# Mutating a nanobody against a response regulatory domain-containing protein

The target, a response regulatory domain-containing protein: MSKVLIVDDDPQLRELMERFLSRAGFEVVLCEGPEPALVVISEIDDFDVAVLDVWLGLDSGLDLYDSILQKLPDLPVVFVSGGGGLIPLETTTALADIKGAKTFLYKPFKGDDLVAAVTSALL

The starting nanobody, numbered sequentially along its chain: EVQLVESGGGLVQAGESLRLSCAASGSLDGLLKMGWYRQPPGKQREGVAAIRIDGITNYAESVKGRFAISKANAKNTVYLQMNSLRPEDTAVYYCKVQLLRGSYWGQGTQVTVSS

Computed backbone of the complex, before any changes:
Amino acid sequence: MSKVLIVDDDPQLRELMERFLSRAGFEVVLCEGPEPALVVISEIDDFDVAVLDVWLGLDSGLDLYDSILQKLPDLPVVFVSGGGGLIPLETTTALADIKGAKTFLYKPFKGDDLVAAVTSALL
Amino acid sequence: EVQLVESGGGLVQAGESLRLSCAASGSLDGLLKMGWYRQPPGKQREGVAAIRIDGITNYAESVKGRFAISKANAKNTVYLQMNSLRPEDTAVYYCKVQLLRGSYWGQGTQVTVSS
Repeated sequence: MSKVLIVDDDPQLRELMERFLSRAGFEVVLCEGPEPALVVISEIDDFDVAVLDVWLGLDSGLDLYDSILQKLPDLPVVFVSGGGGLIPLETTTALADIKGAKTFLYKPFKGDDLVAAVTSALL
Repeated sequence: EVQLVESGGGLVQAGESLRLSCAASGSLDGLLKMGWYRQPPGKQREGVAAIRIDGITNYAESVKGRFAISKANAKNTVYLQMNSLRPEDTAVYYCKVQLLRGSYWGQGTQVTVSS
């Protein structure tokens, strides 16, 4: 079964994402930030997709992604971001071009959109 | 390439204030966030404050209410106002700039708070 790493510092959103992805048949591992995520990655190497919040408080999902790729270089990623319309369009395009991101989701998003984004990243 | 120029560090007494500044220049395409980290003596570097390109700020719990991060109208310059300084705020303070392509760090400026 496909395994998804979720890194987001919002505990309510983490729980919701787990619920939607688990109902869709994914095995989910939740982390609240980069440090726990890197510990998990050092112990589990069979993740199929990561879902990373761009904004992790004082930390960055982009820095985390770079660190994850050092250990899991082929891991597809779905980035999520709060502040929707305040993030420049060029940022979304550049994430796809520079980081190889499969999909970008603006918060708030529907559970079906999350499931579709994760499923698409696997293809 | 990115160049970061930090200033404003020094020696002060507990309860006093300092203002740090960091001017970023060079290739800043894809700028997302600017902020401050610090490394206390004998400890790992830790986040202090950050300001996103959309204006949202984040603070470490230990500095909330005492420190304030802001950006100058002149763009790409960030300030850290540090009020009510304590000896535990003693550290080398580093400016960090997050771009889409990676992060860049300043050389650091020493802040020493004596009791």

All structures and binding outcomes described here were predicted computationally, not measured.

## D54→L

D54→L, in CDR2, was predicted to weaken binding. The aspartate had rested against target L86. Leucine would seem a natural partner there, yet the variant could not be placed reliably, so the contacts did not explain the loss.

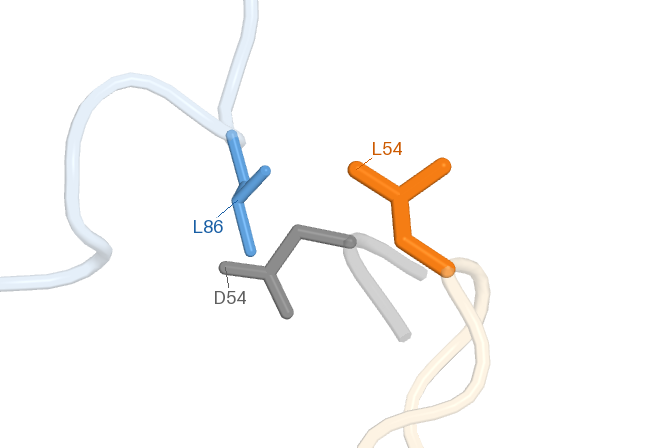
D54→L beside target L86, with the old side chain gray, the new one orange and target residues blue. These views use one predicted model apiece and draw its polar contacts as dashes; the description keeps to bonds found in a majority of the models.

## D54→G and R101→F

Computed binding went down with D54→G in CDR2 and R101→F in CDR3. Glycine removed the side chain that met target L86, while R101 had only grazed target K99. No dependable binding mode emerged, and either mutation could have been responsible.

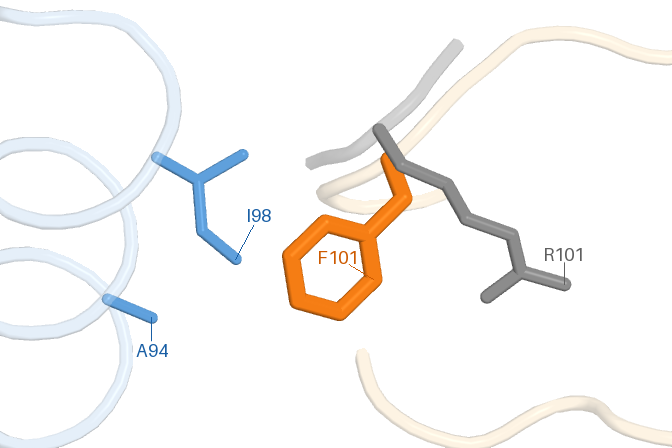
R101→F with target A94 and I98.

## R52→M

The modelled interface deteriorated with R52→M in CDR2. The arginine had lain against target W55, whereas methionine's placement was uncertain. A flat, charged guanidinium group suits a tryptophan ring, and a flexible thioether may have been a poor substitute.

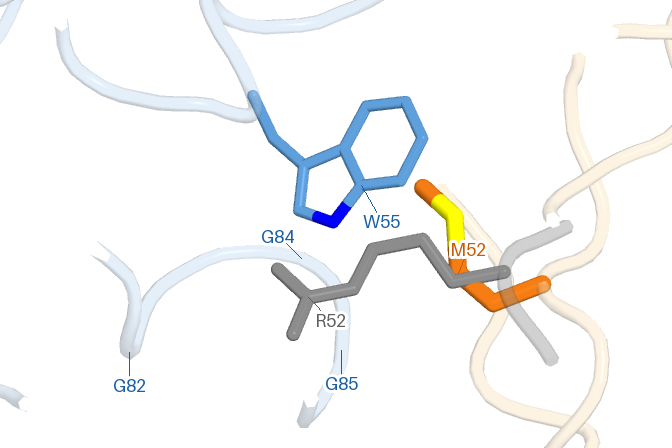
R52→M with target W55, G82, G84 and G85.

## S103→V

S103→V, in CDR3, was expected to reduce affinity. The serine had hydrogen-bonded to target D63, and the variant had no well-defined pose. Valine lacks a hydroxyl, so it probably deprived that carboxylate of a partner.

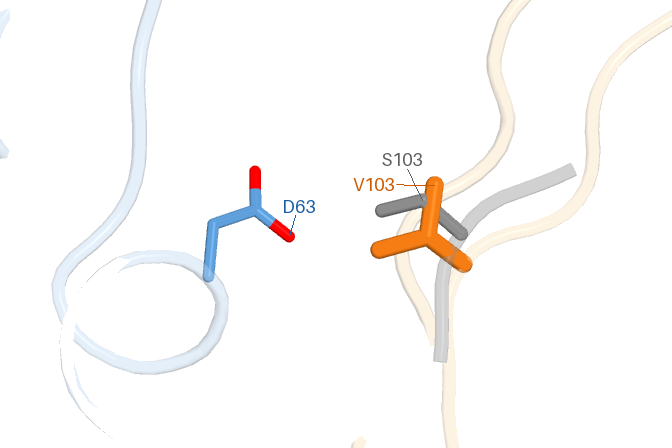
S103→V beside target D63.

## K96→N and Q98→Y

Together, the CDR3 mutations K96→N and Q98→Y lowered computed binding. K96 had formed a salt bridge with target D63, and Q98 a hydrogen bond with target S60. Losing the positive charge was a plausible cause, but with two changes and no trustworthy complex, the bulky tyrosine was also suspect.

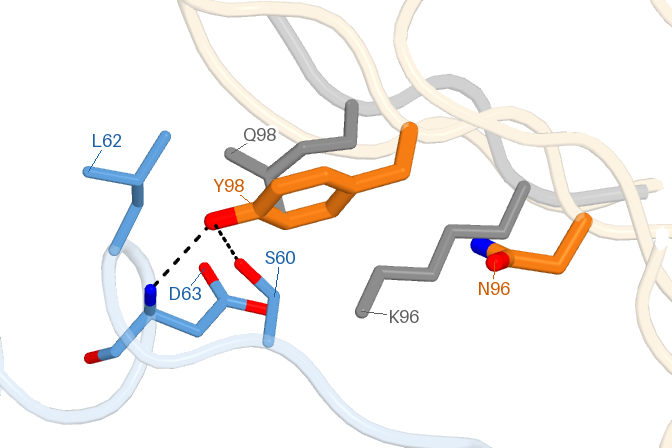
K96→N and Q98→Y with target S60, L62 and D63.

## L32→F and L100→N

Pairing L32→F in CDR1 with L100→N in CDR3 was predicted to weaken binding. L32 had leaned on target W55, and L100 on target T91 and L95. The new contacts were unresolved; extra bulk at the first site or polarity at the second could have disturbed the packing.

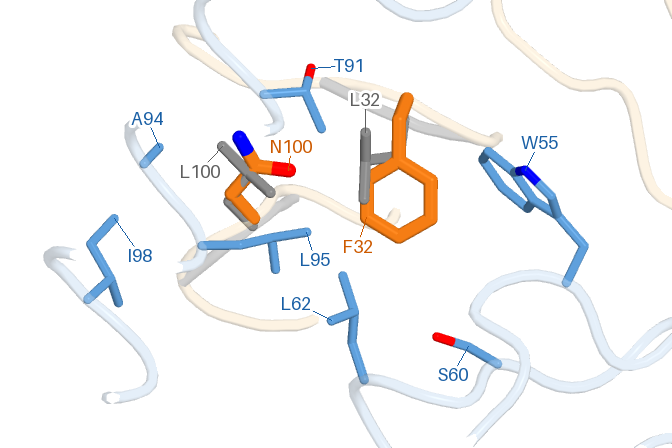
L32→F and L100→N, overlaid on the current lead's pose, with target W55, L62, T91 and L95.

## L32→I

Computed binding fell with L32→I in CDR1. Leucine's contact with target W55 gave way to an uncertain arrangement. Isoleucine is similarly hydrophobic but branches closer to the backbone, which suggested that shape mattered here.

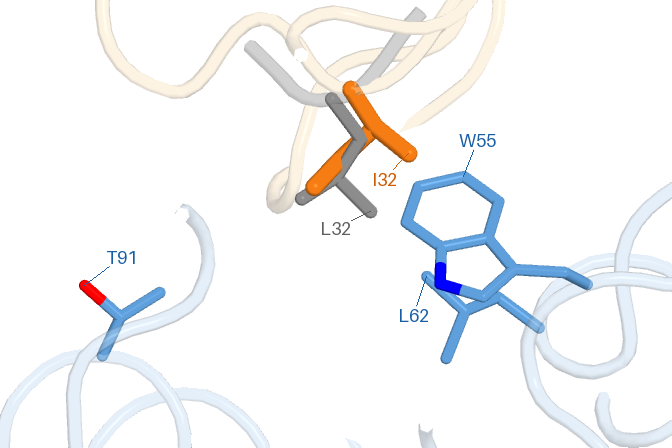
L32→I with target W55, L62 and T91.

## R52→I and N58→S

The CDR2 pair R52→I and N58→S made the modelled interface worse. R52 had contacted target W55, and the nanobody's N58 had sat against target G57 and L58. The shorter replacements may have fallen short of that loop, but the variant docked unconvincingly and their effects could not be separated.

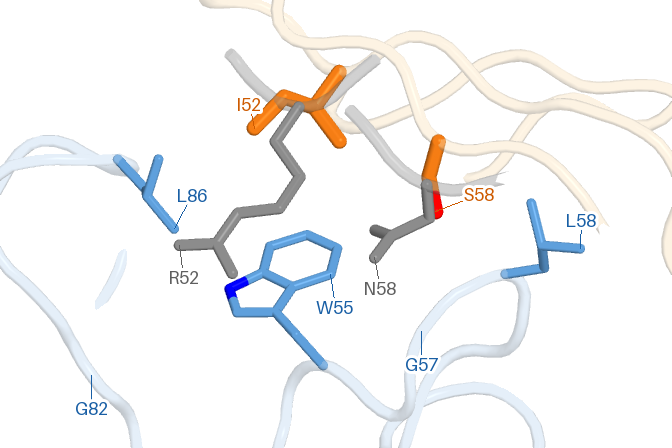
R52→I and N58→S with target W55, G57 and L58.

## L100→I

L100→I, in CDR3, left computed binding essentially unchanged. Isoleucine met the same helical target residues as leucine, T91 and L95, so this site apparently tolerated different branching. The mutation was not kept, and the starting nanobody remained the current lead.

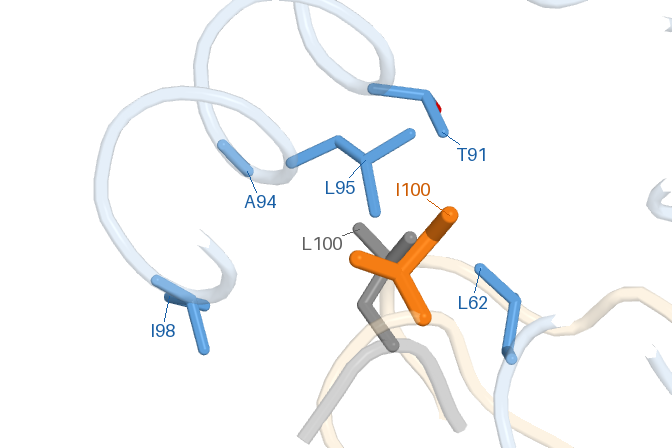
L100→I with target L62, T91, A94 and L95.

## D54→A and Q98→M

D54→A in CDR2, combined with Q98→M in CDR3, was expected to reduce affinity. Alanine offered less to target L86 than aspartate had, and methionine was ill suited to replace glutamine's hydrogen bond to target S60. Either could have mattered, since the variant's position was left in doubt.

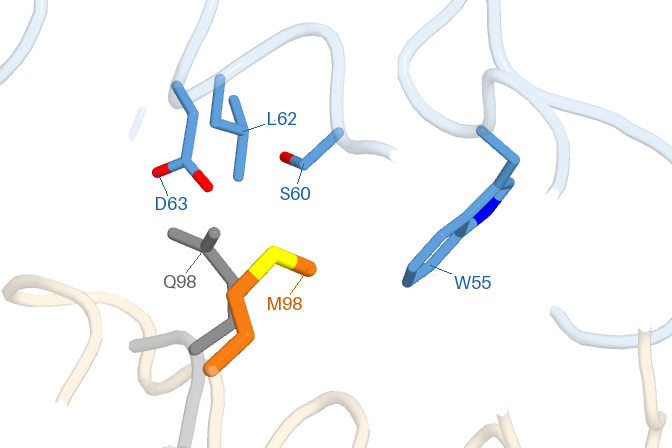
Q98→M with target W55, S60, L62 and D63.

## R52→P

Predicted binding weakened with R52→P in CDR2, and no clear pose was found. Proline removed the long side chain that had met target W55 and may also have strained the backbone. Like methionine, it pointed to a preference for arginine.

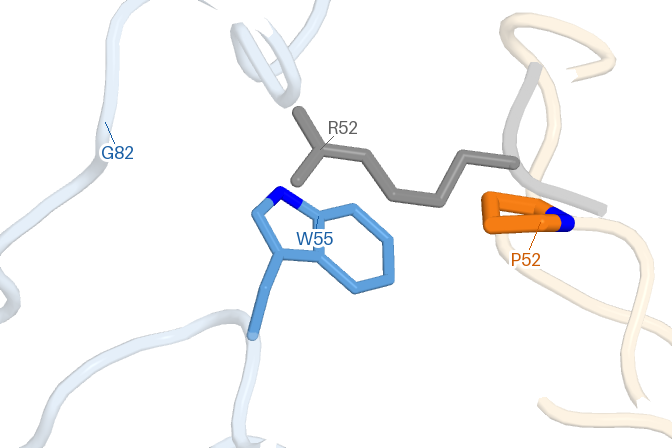
R52→P with target W55 and G82.

## L32→F

On its own, L32→F in CDR1 caused the modelled interface to deteriorate. The ring could not be located with confidence and perhaps did not fit where leucine had met target W55. This mutation could therefore account for the earlier loss alongside L100→N, leaving the asparagine's effect unknown.

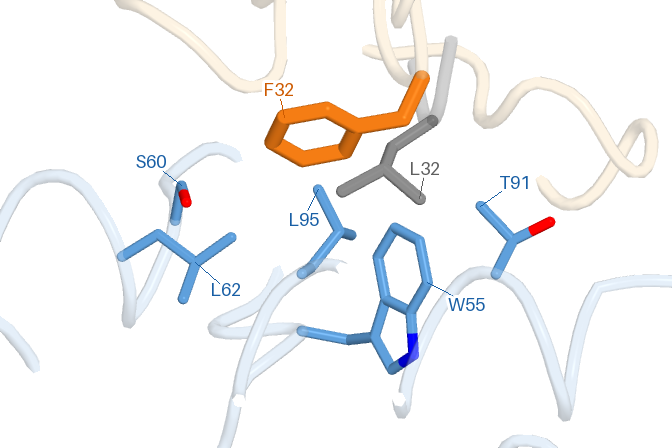
L32→F with target W55, S60, L62 and T91.

## Y59→F

Y59→F, in CDR2, made no appreciable difference to predicted binding and was not adopted. Both rings only brushed target L58, so the tyrosine hydroxyl seemed to contribute little.

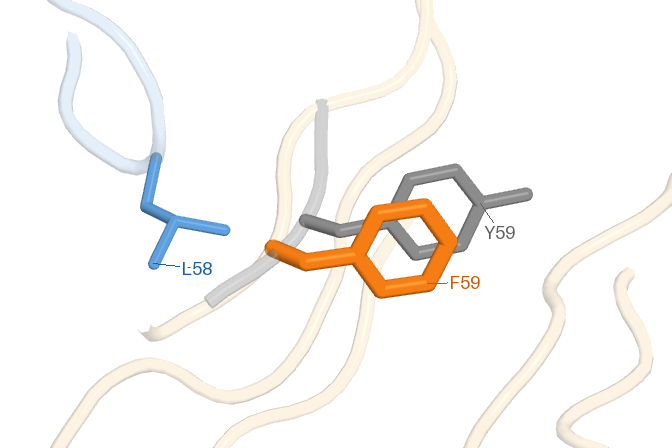
Y59→F beside target L58.

## A50→P

Computed binding dropped with A50→P in CDR2. Alanine had made only marginal contact with target L58, and the variant lacked a credible docking. Proline removes a backbone hydrogen-bond donor and may have distorted the strand leading to the nanobody's R52.

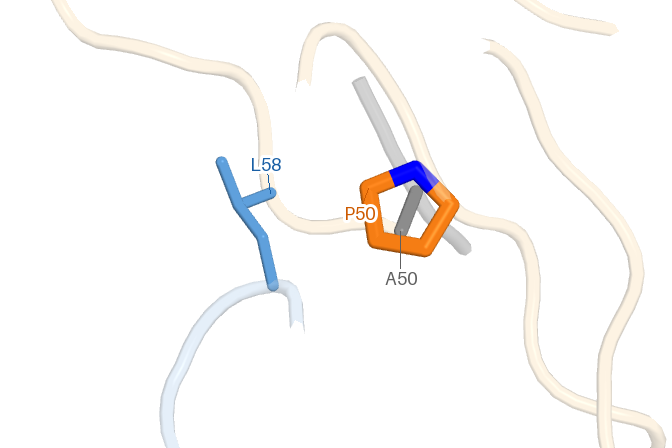
A50→P beside target L58.

## Y59→R and L100→I

Y59→R in CDR2 with L100→I in CDR3 was predicted to weaken binding. Y59 had lightly touched target L58, and L100 had met target T91 and L95; neither replacement could be positioned reliably. Because L100→I alone was neutral, suspicion fell on the arginine or the combination, though so slight a contact did not explain why.

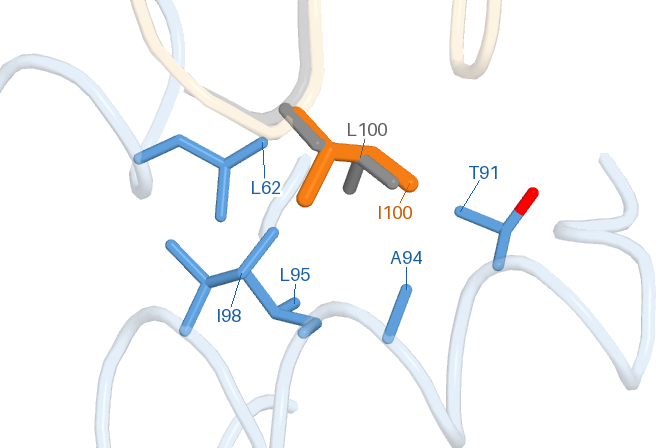
L100→I among target L62, T91, A94, L95 and I98.

## Q98→R and L100→T

The modelled interface improved with the CDR3 mutations Q98→R and L100→T, and this variant became the current lead. Where glutamine had hydrogen-bonded to target S60, arginine lay along target L62 and D63 and formed salt bridges with D63 and D66. The smaller threonine kept contact with target L95 but no longer with T91. Matching a long, positive side chain to an acidic helix was the likeliest source of the gain, although neither mutation was tested alone.

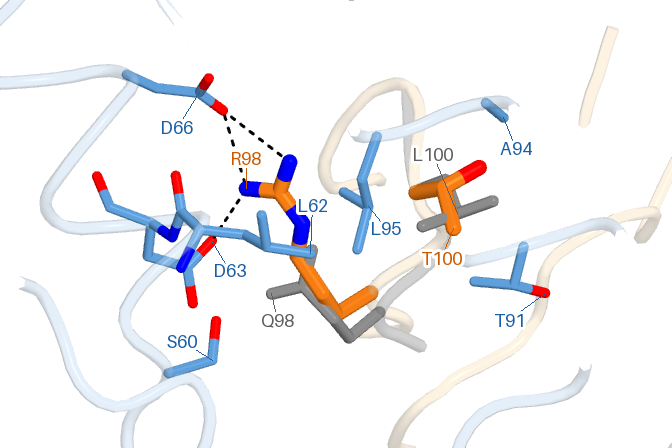
Q98→R and L100→T with target S60, L62, D63, D66, T91 and L95.

## K33→M

Added to the current lead, K33→M in CDR1 was predicted to strengthen binding greatly, and it was kept. Lysine had hydrogen-bonded to the backbone of target G57, L58 and D59. Methionine instead nestled against target D59 and S60, while the nanobody's N58 lost its contact with target L58. Burying a lysine means stripping water from its charge, a cost that backbone hydrogen bonds may not have repaid. Methionine, similarly long but neutral, probably filled the space without that penalty.

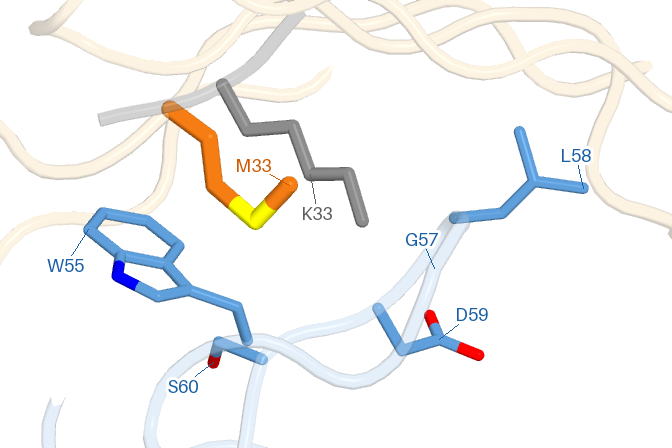
K33→M with target W55, G57, L58, D59 and S60.

## The final design: K33→M, Q98→R and L100→T

The best design carried these three mutations and was expected to bind far better than the starting nanobody, although its interface was predicted with only moderate confidence.

Its sequence: EVQLVESGGGLVQAGESLRLSCAASGSLDGLLMMGWYRQPPGKQREGVAAIRIDGITNYAESVKGRFAISKANAKNTVYLQMNSLRPEDTAVYYCKVRLTRGSYWGQGTQVTVSS

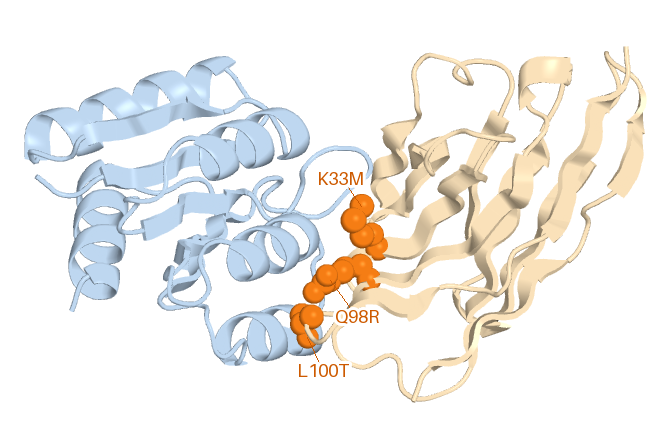
The whole final complex, with the target pale blue, the nanobody pale orange and the mutated side chains as orange spheres.

## What this target wants from a binder

The predictions favored positive and polar partners for the target's acidic patch. In the final model, the nanobody's R98 formed salt bridges with target D63 and D66, its K96 did so with target D59 and D63, and its S103 hydrogen-bonded to target D63.

Along the target loop from W55 to S60, they favored a flexible, neutral methionine at nanobody position 33, with L32 and R52 against target W55. The nanobody's framework Y37 added hydrogen bonds to target D59 and the L58 backbone. Nanobody position 100, facing target L95, was more permissive, accepting leucine, isoleucine or, alongside R98, threonine.

The predictions argued against reshaping the nanobody's L32, replacing R52, putting proline at 50 or 52, or trading the S103 hydroxyl for a methyl group. Every variant that replaced its D54 or K96 also lost computed binding, though mostly in pairs of mutations that left the cause open.